Designing a minibinder against a Corynebacterium flavodoxin domain

How can a small helical protein grip a surface that mixes greasy side chains, charges and exposed loop backbone? Burying a polar group costs it its water, so a binder must match chemistry as well as shape. The target here is a flavodoxin domain-containing protein from Corynebacterium. All structures, and the effect of every change, are computed predictions rather than measurements.

Target sequence: MSDYIVAFESAYGSTKQYAESLAQRLGVDALNFEQACAELAANPTAAIVVLSFVHGPSHPGAKFITDTDLSGHRVALCTVGMTLDDVVQKKDGAARSLGNKADDVTRFYLPGRLNYSELSTAHRTTMWTIVNMLKAKPLKNDNDKMMINTFDTDVDRVDESRLDAVEEWARGL

Starting binder, 69 residues: QDEEEEEEEDDILQFAIDFLIYLAFEGGNMSEKEIKRELKKIFRTMLNFKGLSPEIRRELRRRLRELEQ

Predicted complex (target, then binder):
Amino acid sequence: MSDYIVAFESAYGSTKQYAESLAQRLGVDALNFEQACAELAANPTAAIVVLSFVHGPSHPGAKFITDTDLSGHRVALCTVGMTLDDVVQKKDGAARSLGNKADDVTRFYLPGRLNYSELSTAHRTTMWTIVNMLKAKPLKNDNDKMMINTFDTDVDRVDESRLDAVEEWARGL
Amino acid sequence: QDEEEEEEEDDILQFAIDFLIYLAFEGGNMSEKEIKRELKKIFRTMLNFKGLSPEIRRELRRRLRELEQ
């Protein structure tokens, strides 16, 4: 019976990296959401950490939390993304996605990465679409400027030390 | 009024940024066809928001037409 559950949605990328690293720290396996539901049934008081990237209008980690009976569990949500910390501090988008559960869910933001050199031509064209929309924006925030300035370069902001706070939270410290 | 429209535009663009980053870096093994389908969905959803500037609306329509070819 495990004291911890680490659940994530992603086949690749920085979300998987963070989930596996946190799971290793806690001595558990990183689970997909289906596996996590089975583990919740077996461990009715475990602390659960949910990690996901946003999918545009959807936050899969937030959706998992709102759709699942987590009564009796301590719950944290880690959003992985490229939004700068100052912008995240001003706009807590994960809280909006969590709705009325927001006050009961501890939230963390973990910086991810963009590996443009690994993109197909189609994906690169897609990212160019974002950059053109941002350039057309009349008032650009710092995050917009960062995305414009880093287009077509590899940017790795993954910072494993950001998991220290998540681990402390999980352990009750 | 114009400040409210700019805030809504920022929220809409942040949705698109997060989704496109997900497709490019977290979505992994999605086929090109699946990616085009998801892009069409998000661009159509964005076009339903009243707060988009004319510049962004034009760019979204242009990209949606390219995806439909």

Each trial alters the parent, meaning the best design so far.

1. What does Tyr22Trp do in the binder's first helix? It is predicted to be beneficial and is kept. The starting design has no reliable placement on the target, whereas Trp22 rests against the target's Phe53 and His55. Ring contact may help, though there are no trustworthy tyrosine contacts to compare.

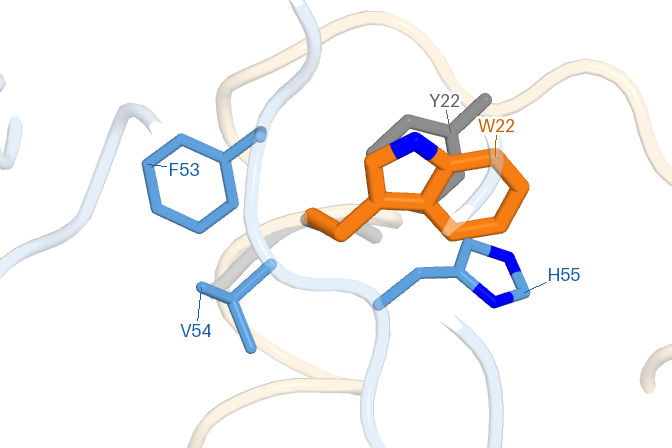
Tyr22Trp beside the target's Phe53, Val54 and His55, with the old side chain gray, the new one orange and target residues blue. Only one of the repeated predictions is pictured each time, with dashes for its possible hydrogen bonds; the text goes by what most predictions agree on, which may be fewer bonds.

2. How does Phe25Asp, one turn along, fare? It scores above the parent and is carried forward. Phe25 lay against the target's Leu114, Asn115, Tyr116 and Leu119. Asp25 instead meets Gly13, hydrogen-bonds to the side chain and backbone of Ser14, and forms a salt bridge with Arg113. These partners suit a carboxylate and probably outweigh the hydrogen bonds that binder Glu26 loses to target Ser10 and Ala11.

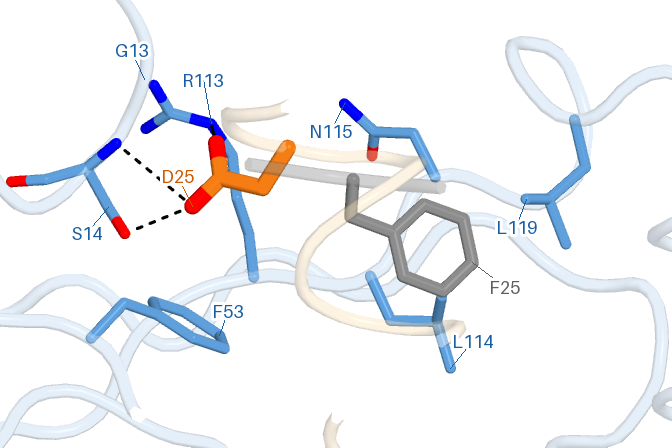
Phe25Asp with target Gly13, Ser14, Arg113 and Leu114.

3. What about Phe43Tyr in the second helix? The change is predicted to be deleterious and is dropped. Both rings touch the target's Thr126, and tyrosine adds a hydrogen bond to it. That bond may not repay the hydroxyl's lost water, and binder Glu59 also loses contact with target Trp128 and Thr129.

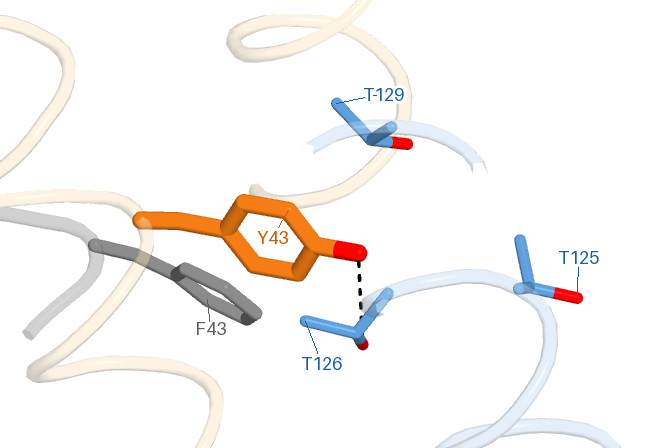
Phe43Tyr near target Thr125, Thr126 and Thr129.

4. What follows from Ile21Ala in the first helix? By the model, this design is more likely to bind, and it becomes the parent. Alanine retains the target's Phe53 and Met82 but gives up Leu114 and Met147. Lost contacts do not explain a gain; perhaps the smaller, helix-favoring residue seats more easily.

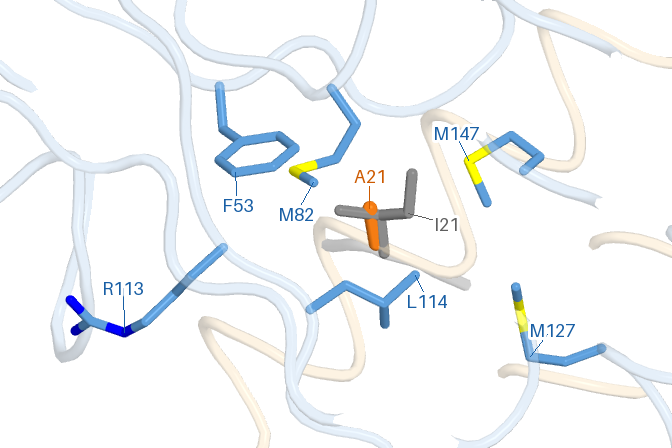
Ile21Ala among target Phe53, Met82, Leu114 and Met147.

5. Does Asp10Glu, earlier in that helix, matter? It is predicted to be neutral, so Asp10 stays. The longer acid keeps the salt bridge to target Lys137 and adds one to Lys91. Such pairs may be worth little when water competes for the charges.

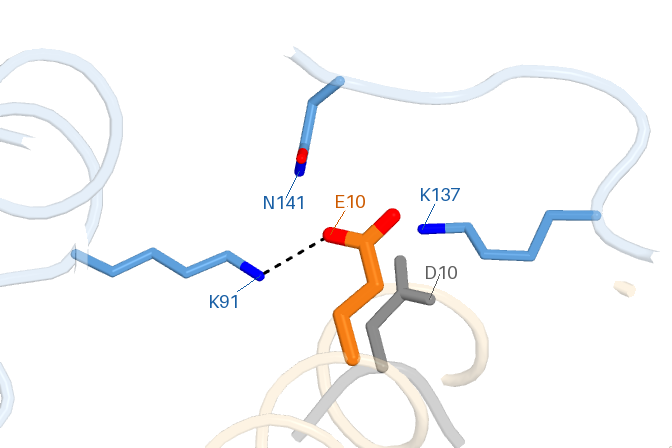
Asp10Glu with target Lys91, Lys137 and Asn141.

6. How does Phe15Gln in the same helix compare? It scores above the parent and is retained. Both side chains lie against the target's Gly56 and Pro57, while binder Asp11 gains contact with target Lys91. A polar amide may suit this loop better than a large hydrophobic ring, though the contacts hardly distinguish them.

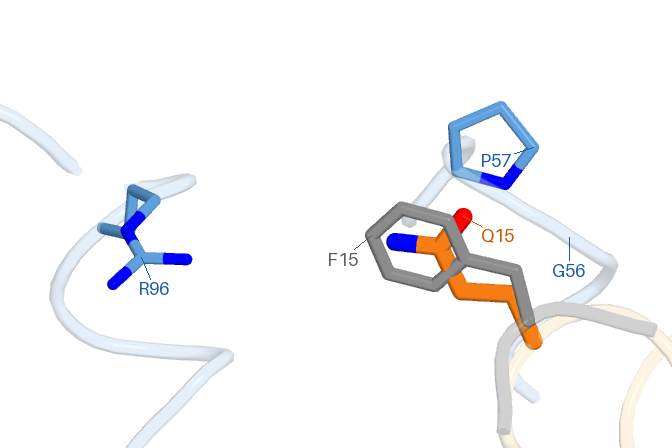
Phe15Gln beside target Gly56, Pro57 and Arg96.

7. And Asp11Glu, a turn earlier? It scores level with the parent and is not adopted. Asp11 pairs with the target's Lys91, and glutamate reaches Arg96 as well. Again, an extra salt bridge brings no evident advantage.

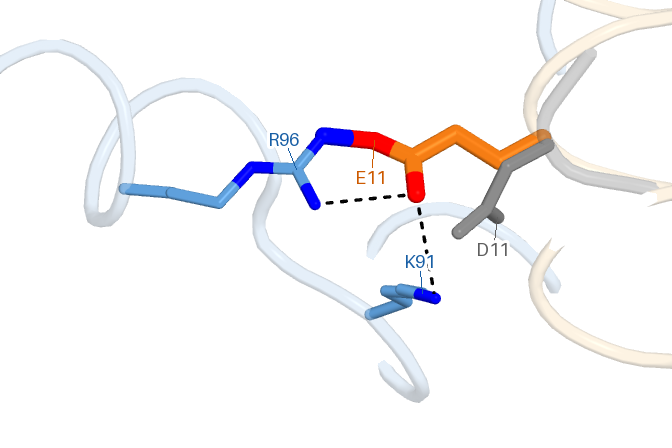
Asp11Glu with target Lys91 and Arg96.

8. What happens with Glu9Arg and Ile17His in the first helix, plus Arg63Leu in the third? Together they are predicted to be beneficial, and all are kept. Neither residue at position 9 makes lasting target contact. His17 keeps the target's Met147 and exchanges Ile130 for Met127, while Leu63 adds Ala122 to the Thr125 contact arginine made. Binder Asp18 also gains a hydrogen bond to target Thr83. The helices may fit more snugly, but no single change can be credited.

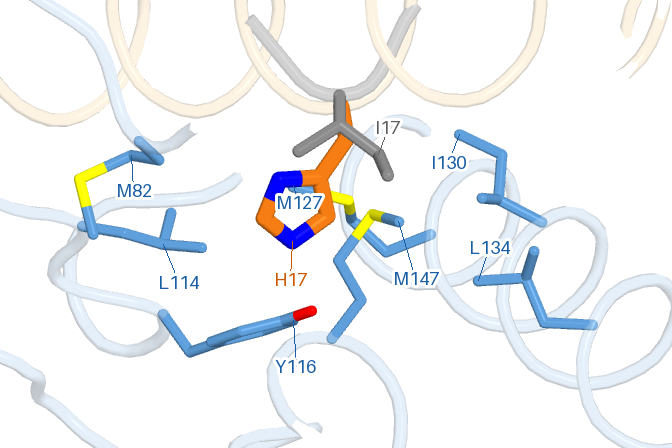
Ile17His among target Met127, Ile130 and Met147.

9. What does Leu23Met in the first helix bring? The model makes this design less likely to bind, so Leu23 remains. Leucine only grazes the target's His123, while methionine lies against it. However, binder Glu26 loses contact with target Ser10 and Thr15, and binder Glu55 with Trp128, suggesting an unfavorable shift elsewhere.

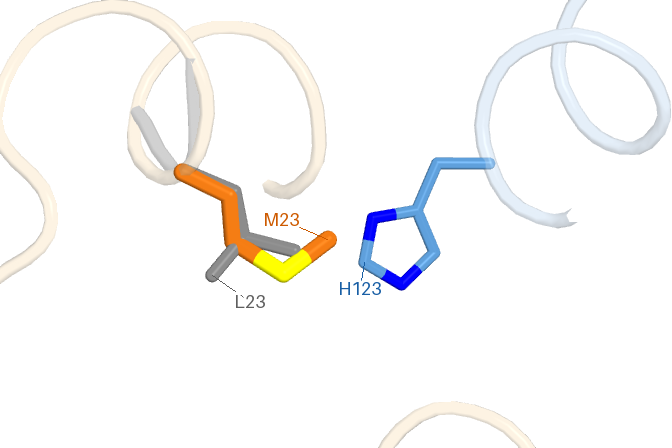
Leu23Met beside target His123.

10. How do Asp11Glu, Asp18Asn and Trp22Phe fare together in the first helix? The combination scores above the parent and replaces it. Glu11 adds a salt bridge to target Arg96, as it did without benefit in trial 7. Asn18 preserves aspartate's hydrogen bonds to Thr83 and the Met82 backbone. Phe22 still touches Phe53 and His55, but lacks tryptophan's hydrogen bond to His55. Removing a charge at 18 or bulk at 22 may help, though neither is tested alone.

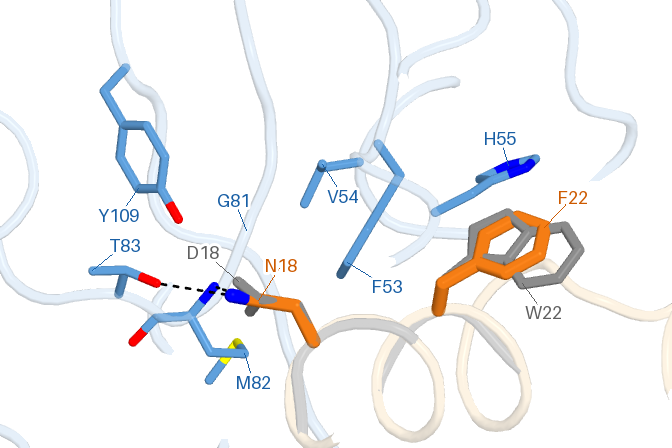
Asp18Asn and Trp22Phe with target Phe53, His55, Met82 and Thr83.

11. What is the effect of Leu20Arg in that helix? It is predicted to be strongly deleterious and is discarded. Leu20 nestles against the target's His123, Thr126 and Met127. Arginine reaches among Tyr116, Met127, Met147 and Phe151, hydrogen-bonding to Tyr116 and the Met147 backbone. Burying a charge in such greasy surroundings probably costs more than those bonds return, and binder Leu13 and His17 lose hydrophobic contacts too.

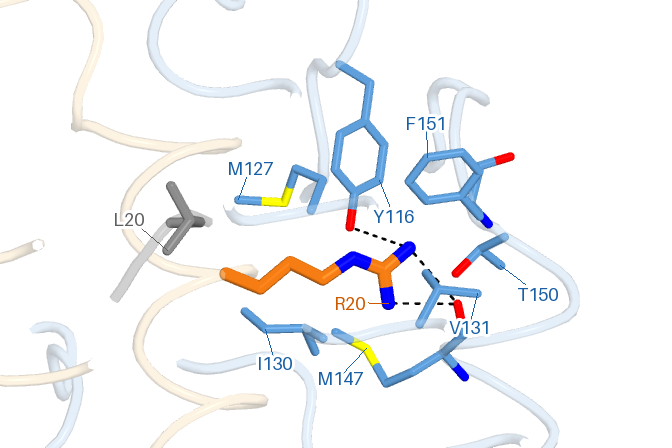
Leu20Arg among target Tyr116, Met127, Met147 and Phe151.

12. What does the charge reversal Glu11Arg do? It is predicted to be neutral, and Glu11 stays. Salt bridges to the target's Lys91 and Arg96 disappear, leaving a positive charge near Arg96. As in trial 7, these pairings appear to contribute little.

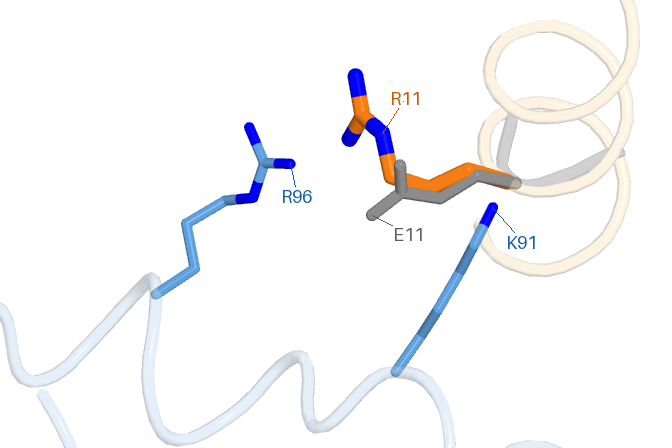
Glu11Arg with target Lys91 and Arg96.

13. Does Glu6Asp, near the binder's amino terminus, make a difference? It scores about the same as the parent and is set aside. Glu6 touches and pairs with target Lys137, whereas the shorter aspartate has no consistent partner. This bridge also seems dispensable.

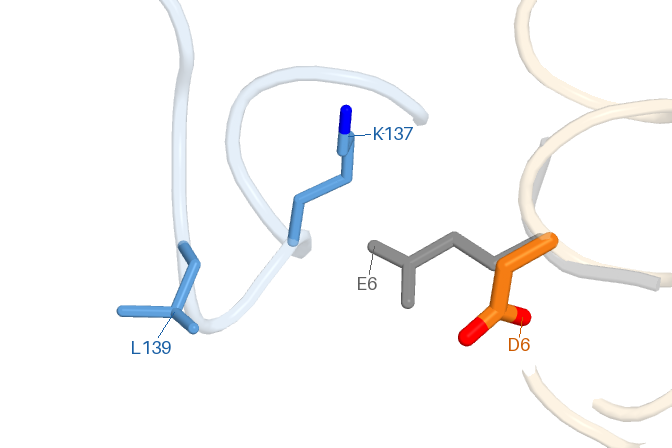
Glu6Asp near target Lys137 and Leu139.

14. How about Glu59Thr in the third helix? By the model, binding is about equally likely, so Glu59 is retained. Glutamate brushes the target's Thr125, Trp128 and Thr129, and threonine sits more firmly against the latter two. Binder Ile56 loses contact with target Asn132, which may offset that gain.

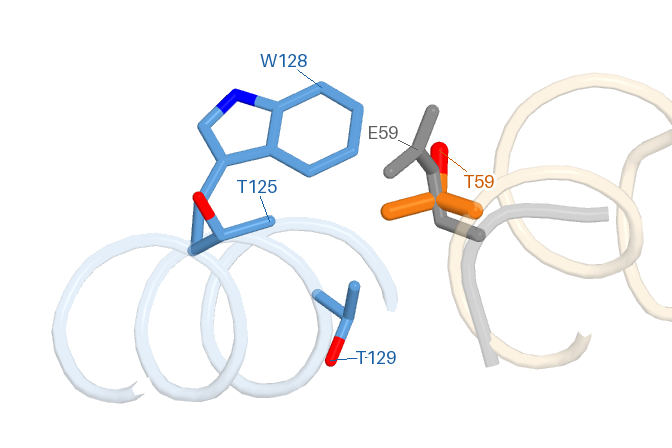
Glu59Thr beside target Thr125, Trp128 and Thr129.

15. What comes of Ala16Thr, Phe19Leu and Glu26Met in the first helix? The design scores far below the parent, and none is kept. Thr16 and Leu19 preserve their predecessors' contacts with target Ile130 and His55, respectively. Met26 touches Ser10 and Tyr12 but cannot reproduce glutamate's hydrogen bonds to Ser14 and Thr15. Losing those bonds is a plausible cause, although the other changes may share responsibility.

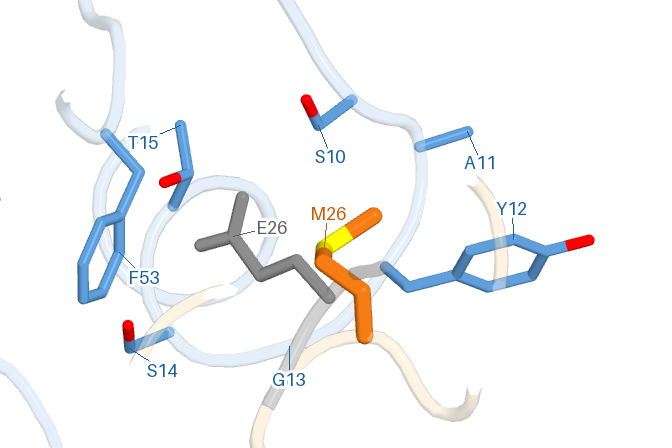
Glu26Met with target Ser10, Tyr12, Ser14 and Thr15.

The best design overall comes from trial 10. It scores far above the start, and its interface is predicted with confidence.

Final binder: QDEEEEEERDEILQQAHNFLAFLADEGGNMSEKEIKRELKKIFRTMLNFKGLSPEIRRELRRLLRELEQ

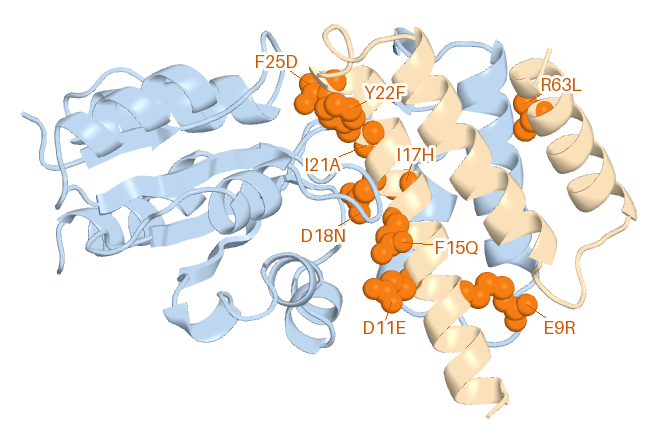
The final complex, with the target pale blue, the binder pale orange and side chains that differ from the start as orange spheres.

What, then, does this target want from a binder? The predictions favor a first helix that carries most of the interface, with acids at 25 and 26 hydrogen-bonding around the target's Ser14 and Thr15, and Asp25 pairing with Arg113. They favor hydrophobic Leu20 against target Met127, a small residue at 21, an aromatic ring at 22 beside Phe53 and His55, and polar glutamine at 15. Binder His17, Asn18 and Leu63 belong to favored combinations, though their separate worth is unknown. Binder Phe43, Ile56, Leu60 and Leu63 add nonpolar cover along the target helix spanning Ala122 to Met133.

The predictions argue against a buried charge at binder position 20, tyrosine at 43, methionine at 23 and, less certainly, removing the acid at 26. Salt bridges gained or lost at 6, 10 and 11 make little predicted difference, so extra contacts alone are a poor guide.